User: A lone histidine on a strand sits among the helix and loop residues of this site. The target is a PTS EIIA type-2 domain-containing protein from unclassified Candidatus Omnitrophota, and the binder is a 64-residue minibinder.

Target sequence: MQARLSDFFKKDFCSLDLKAATKEGAIREIAALLSKSGKLKDNERFVSDLLGKWRHNPGCFDKKTAIAHSLSESVDGLVAGFGRSKNGIDFNAPDCEKANLVFLIGANPRDLDIYLVMLAKLSKLLSEEFFRRELSSAVTHSEIISIIKRFEVR

Starting binder: MSKEEIKEKIYEILKEVFGDLSPEELEAFENNFPKNFAETKDDPDIDEVVVSITKEFLKIAKKQ

Here is the predicted structure of the unmutated complex.
Amino acid sequence: MQARLSDFFKKDFCSLDLKAATKEGAIREIAALLSKSGKLKDNERFVSDLLGKWRHNPGCFDKKTAIAHSLSESVDGLVAGFGRSKNGIDFNAPDCEKANLVFLIGANPRDLDIYLVMLAKLSKLLSEEFFRRELSSAVTHSEIISIIKRFEVR
Amino acid sequence: MSKEEIKEKIYEILKEVFGDLSPEELEAFENNFPKNFAETKDDPDIDEVVVSITKEFLKIAKKQ
Repeated sequence: MQARLSDFFKKDFCSLDLKAATKEGAIREIAALLSKSGKLKDNERFVSDLLGKWRHNPGCFDKKTAIAHSLSESVDGLVAGFGRSKNGIDFNAPDCEKANLVFLIGANPRDLDIYLVMLAKLSKLLSEEFFRRELSSAVTHSEIISIIKRFEVR
Repeated sequence: MSKEEIKEKIYEILKEVFGDLSPEELEAFENNFPKNFAETKDDPDIDEVVVSITKEFLKIAKKQ
């Protein structure tokens, strides 16, 4: 089966205007949206698992983007969320600009394969300048999902 | 899973996402797979390795 990013990123799990300025705040804000999925068995444990990854990896990716990700027993399957920040999220990393585009991916350990595929696919798309520019310019939550669908085709 | 099984899994994941790996990508995969994997809390986990090697593959594509 060809798992797609758009199978998991939904408009209800996107914020166009993150209020947080910090990594922890952004993660909590996006995780709160993901609680609507019904796939988070324990929201605080999920956030804790993501913050634990911070110690090994600050989470910034490149070009004012970040991917906060973790395996978590608190997730049923895989969850994916997105947040955009006009002012940027501080990941406190020497080679990272503040992140304007923040992605969150969590998955149950039993779903390891799909989790790894989604991380690699998302990383590949985030390398494309036009993808980042379209996400930054989107006006609606539905546009975010449409952009992901258009760029992941192939 | 053994280190060898994890390495094979990462290879198959990268092949699924990037297609058949070029000689340059294969070299990057071998050179960037960690010597010490998940033996201590300072060693990378499997997802960290996937993202790291993916970044190396993206550098190869940019040079072309």

How do they meet?

Expert: All structures and outcomes here are computed, with no experimental check. The binder's first and third helices lie against the target's helical stretch from L112 to S127. The third also reaches that histidine, H69, and the target's loop residues K53 and F61.

User: What do the binder mutations I46F and K55I do?

Expert: Computed binding goes down sharply. F46, like the isoleucine, lies against target L112 and L116. I55 still touches target F61 but cannot make the lysine's hydrogen bond to its backbone. Either ring bulk or the missing bond could contribute.

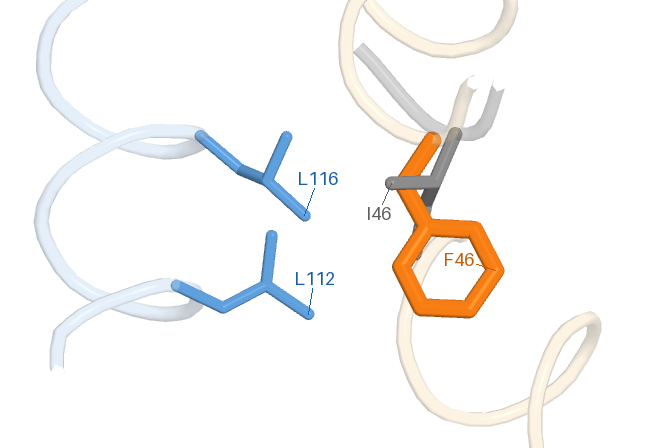
I46F beside target L112 and L116, with the old side chain gray, the new one orange and target residues blue. The close-ups each come from a single predicted structure, whose polar contacts are dashed; the text goes by what most predictions agree on, which may be fewer bonds.

User: What about E48K with L58F?

Expert: The design is predicted to bind much more weakly. On the third helix, E48's salt bridge to target K53 gives way to a lysine beside a lysine, which plausibly repels. F58 keeps the leucine's contact with target S127 but loses K124.

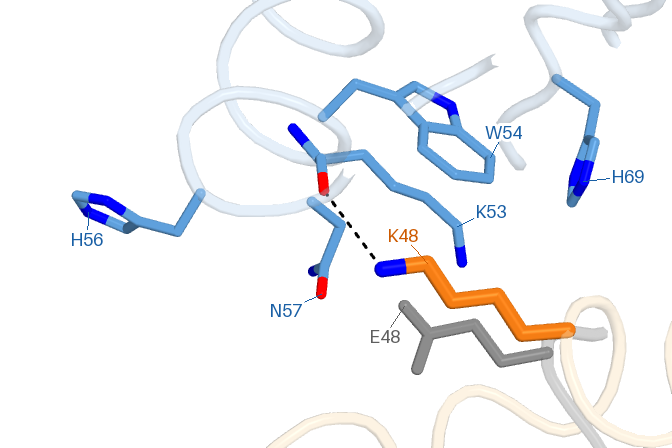
E48K with target K53, W54, H56, N57 and H69.

User: And E16Y with E48Y?

Expert: That is a predicted loss. Y16, on the first helix, makes fuller contact with target V117. Y48 gives up the salt bridge to target K53 and rests on H56 and N57, so the new packing may not repay the lost charge pair.

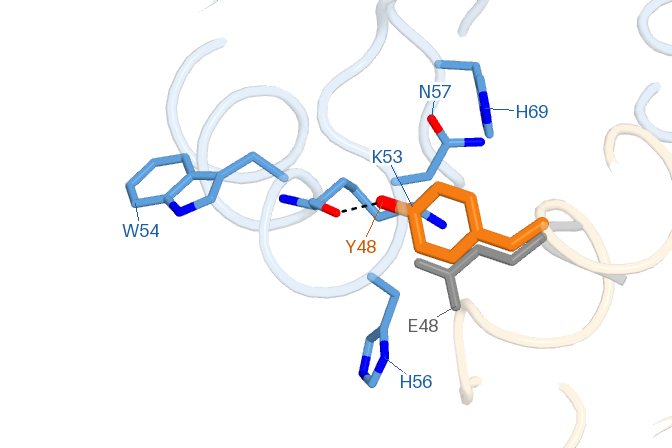
E48Y near target K53, H56 and N57.

User: How do K55R and K62M fare?

Expert: They are computed to be strongly unfavorable. R55 keeps the hydrogen bond to target F61's backbone, and M62 removes a positive charge near target K63, so neither explains the drop. Elsewhere, binder I46 and V50 lose contact with target L112 and L116, respectively.

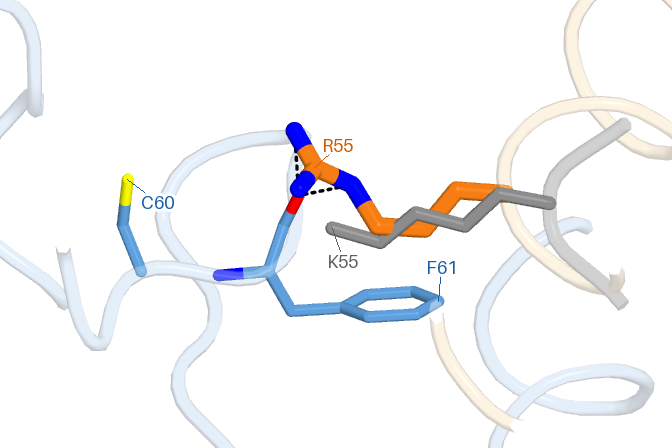
K55R beside target C60 and F61.

User: What happens with D47P and E48Y?

Expert: Binding is far less likely, by the model. Binder D47 forms a salt bridge with target K53 and hydrogen bonds with H69 and Y115, whereas proline only leans on Y115 and L116. Y48 and binder D45 also lack their bridges to K53, probably compounding the damage.

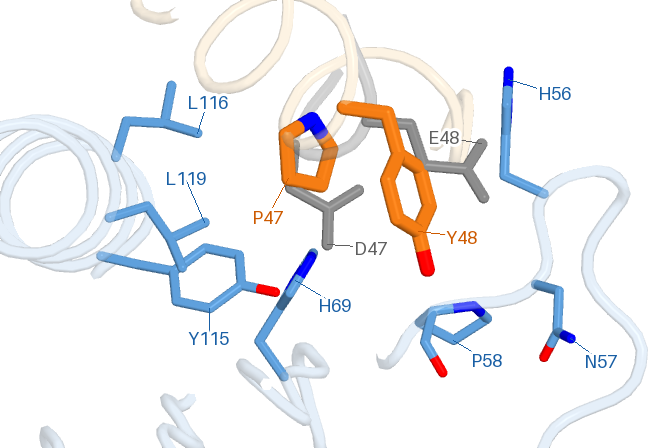
D47P and E48Y with target H56, H69, Y115 and L116.

User: And D47T with E48D?

Expert: The predicted loss is large. T47 hydrogen bonds to target K53 and packs against Y115, L116 and L119, but loses the bonds to H69 and Y115. D48 retains its salt bridge to K53, which makes position 47 the likelier cause.

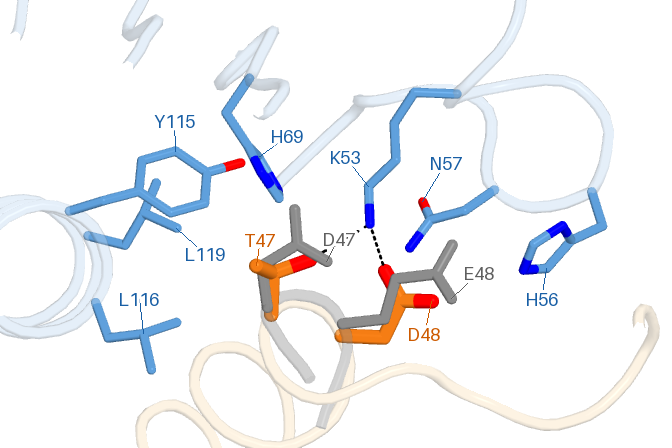
D47T and E48D with target K53, H69 and Y115.

User: What about M1F and D47E?

Expert: Computed binding falls steeply. M1 only grazes target L112, and F1 has no lasting contact. E47 still pairs with target K53, but the hydrogen bonds to H69 and Y115 disappear, as does binder E48's salt bridge. The extra methylene may misplace the carboxylate.

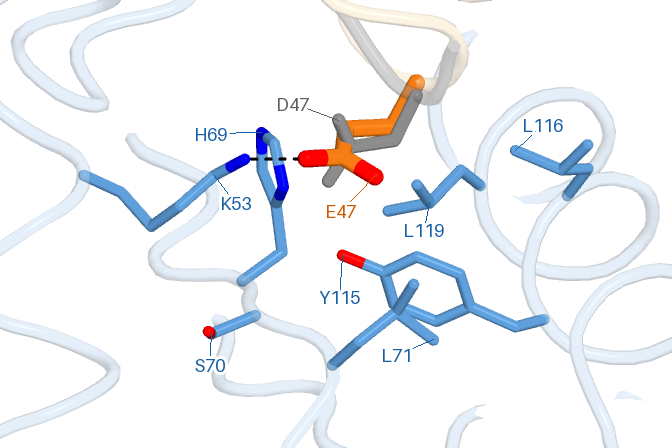
D47E among target K53, H69 and Y115.

User: How about K9H, I13H, F18G and D45Y together?

Expert: This design is much less likely to bind, by the model, which cannot place it reliably. In the parent sequence, K9 and D45 form salt bridges with target D113 and K53, I13 covers L116 and V117, and F18 touches K124. No single mutation can be blamed.

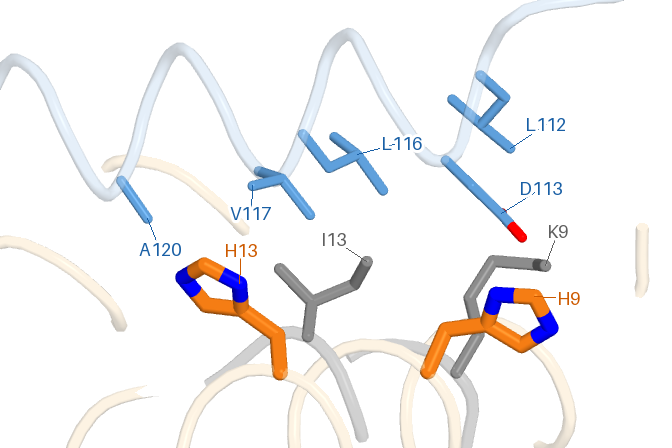
I13H and K9H laid onto the earlier design's pose, near target L112, D113, L116 and V117.

User: What do N32S, T40A, E48D and L58A do?

Expert: Computed binding is essentially unchanged. Binder positions 32 and 40 make no regular target contact. D48 keeps the bridge to target K53 and adds a hydrogen bond to H69, while A58 largely withdraws from K124 and S127. The parent sequence stays.

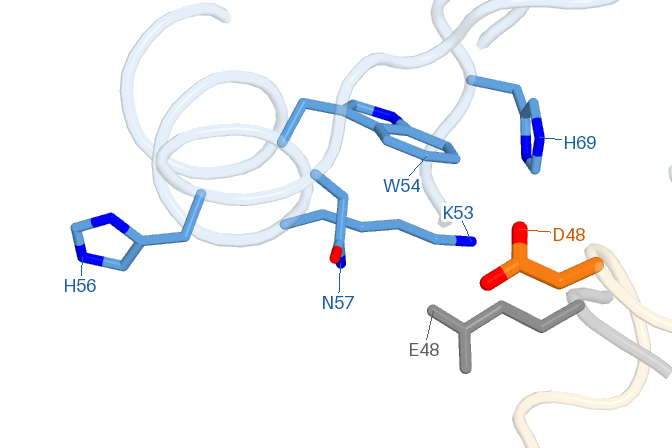
E48D with target K53 and H69.

User: And I13A with T54H?

Expert: Weaker binding is predicted. A13 still touches target L116 and V117 but loses D113. H54 reaches further than threonine, meeting target I67 and hydrogen bonding to H69 and S123. Binder E48 loses its salt bridge and V51 leaves target L119, so the histidine may displace its neighbors.

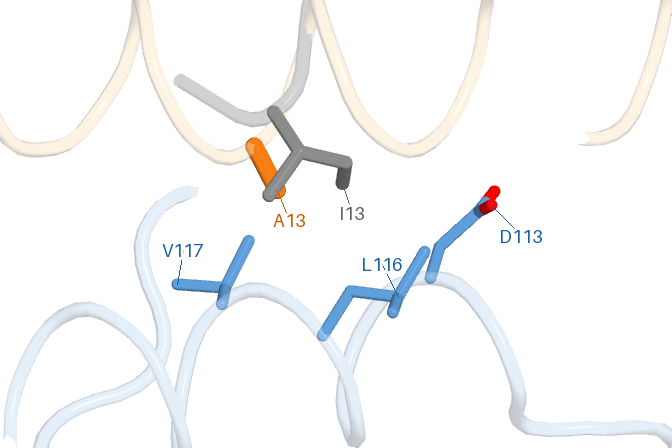
I13A beside target D113, L116 and V117.

User: What about K55Q and K62Q?

Expert: The prediction hardly moves, so neither is kept. Q55 stays against target F61 without the backbone hydrogen bond, and Q62 removes the like charge near target K63. The effects may cancel, or both may be small.

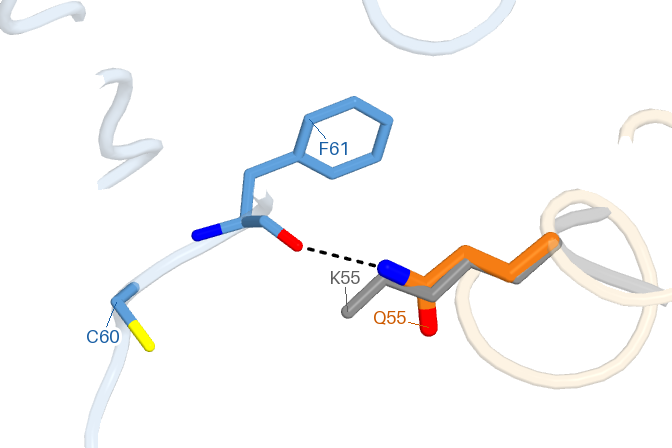
K55Q beside target C60 and F61.

User: And L58A with K62Q?

Expert: Computed binding goes up, and this becomes the parent sequence. A58 only brushes target S127, while Q62 trades the like charge near K63 for a hydrogen bond to S127's backbone. Binder V50 and V51 gain contact with target A120 and F61. Each mutation also appears in a neutral design, so the pairing may matter, perhaps because alanine lets glutamine approach.

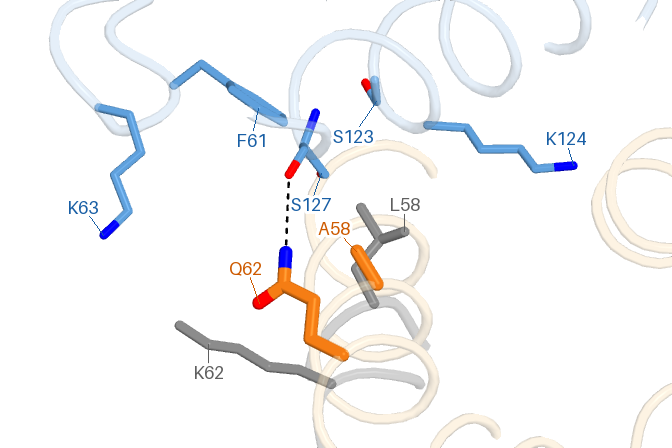
L58A and K62Q with target K63, K124 and S127.

User: How do D47H and A58I fare on that parent?

Expert: The pair is computed to be very unfavorable. H47 touches target H69 and Y115 without the aspartate's hydrogen bonds or charge. I58 restores bulk against target S127. Either could hurt, though the result fits the other replacements of D47.

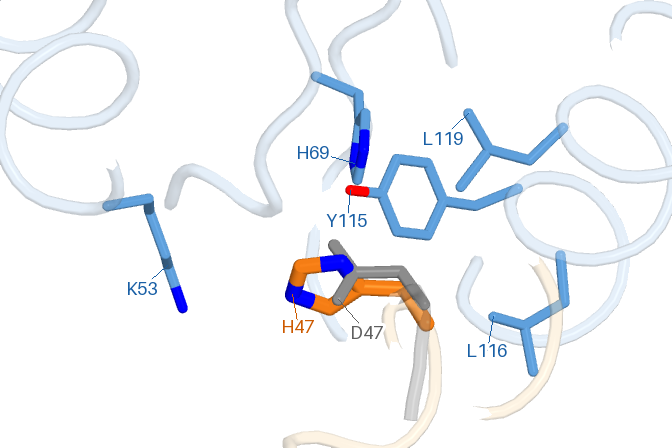
D47H among target K53, H69 and Y115.

User: What about I13T, F33I, V51I and K59R?

Expert: The design is predicted to bind more tightly, and the whole set joins the parent sequence. V51 touches target F61, and the larger I51 also reaches H69 and L119. T13 keeps target L116 and V117 but loses D113, while binder positions 33 and 59 stay off the interface. Better filling at 51 is plausible, but nothing isolates it.

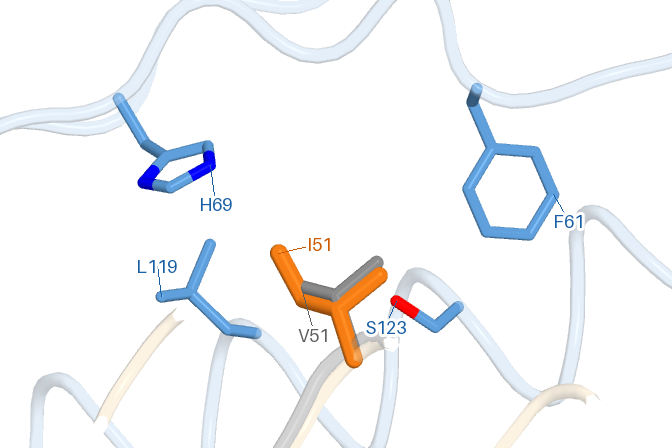
V51I with target F61, H69, L119 and S123.

User: And V17K, D45K, I46A and D47E?

Expert: The result is a large predicted loss, with no trustworthy bound structure. In the parent sequence, V17 packs against target A120 and K121, I46 against L116, and both aspartates pair with K53. Reversing a charge, disturbing hydrophobic contacts and lengthening D47 could all contribute.

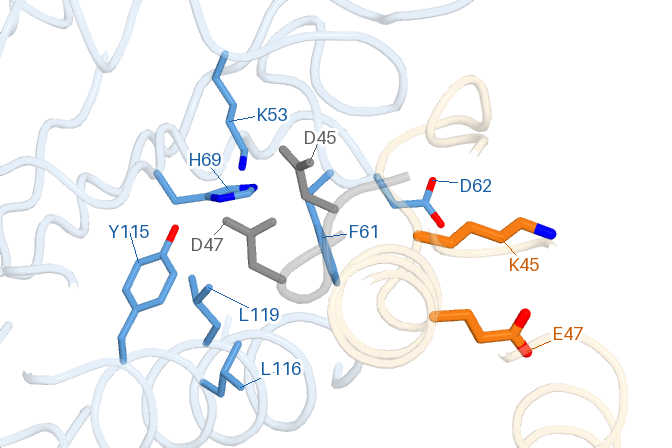
D47E and D45K laid onto the earlier design's pose, near target K53, H69 and Y115.

User: What do Y11V and S22T do?

Expert: Predicted binding stays about level. Neither binder position holds a target contact before or after, although binder E48 slips off target H56. The parent sequence is retained.

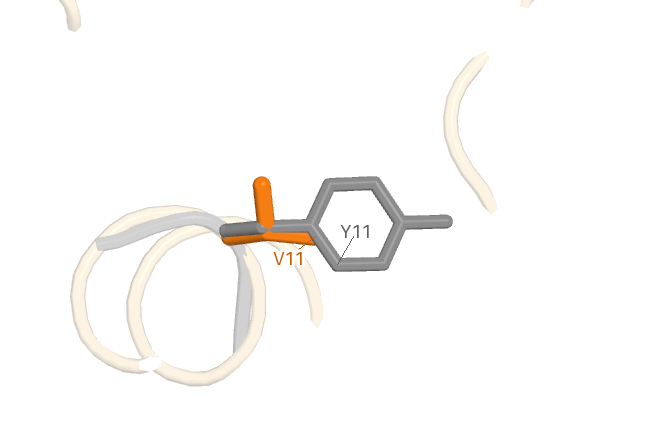
Y11V, with no target residue close enough to draw.

User: What about E16A and I51T?

Expert: Computed binding drops substantially. E16 packs against target Q2 and V117 and has a backbone hydrogen bond with Q2, whereas alanine just skims Q2. T51 hydrogen bonds to target N57 and H69 but abandons F61 and L119. Those polar bonds seem a poor substitute for hydrophobic packing, though E16A may share the cost.

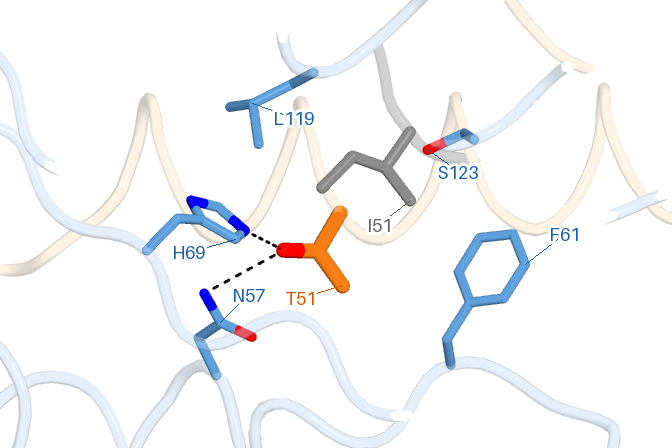
I51T with target N57, F61, H69 and L119.

User: Which design is best overall?

Expert: The one carrying I13T, F33I, V51I, L58A, K59R and K62Q. It is predicted to bind more tightly than the start, with a confidently modelled interface.

Final binder: MSKEEIKEKIYETLKEVFGDLSPEELEAFENNIPKNFAETKDDPDIDEVVISITKEFARIAQKQ

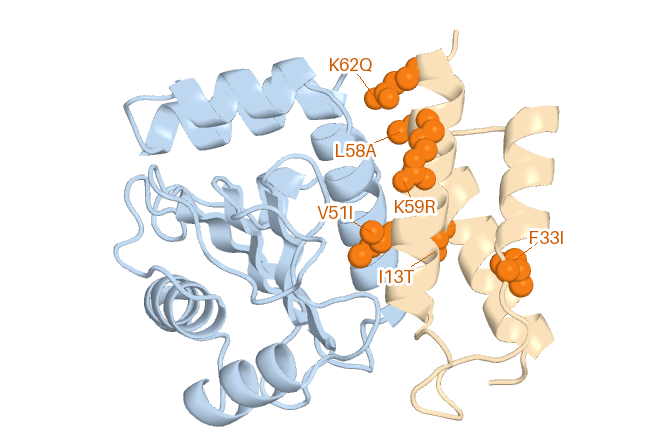
The final complex, with the target pale blue, the binder pale orange and side chains that differ from the start as orange spheres.

User: So what does this target want from a binder?

Expert: The predictions favor aspartate at binder position 47, bonded to target K53, H69 and Y115, with acidic neighbors at 45 and 48. They favor isoleucine at 51 against target F61 and L119, and modest side chains at 13, 17, 46 and 50 along L116, V117 and A120. Binder K9 pairs with target D113, K55 bonds to F61's backbone, and alanine at 58 with glutamine at 62 suits the region around S127.

Because mutations come in groups, individual preferences are inferences. The predictions argue against replacing D47, even with glutamate, and against positive charge near target K53, a polar residue at 51, or bulky rings at 46, 48, 54 and 58.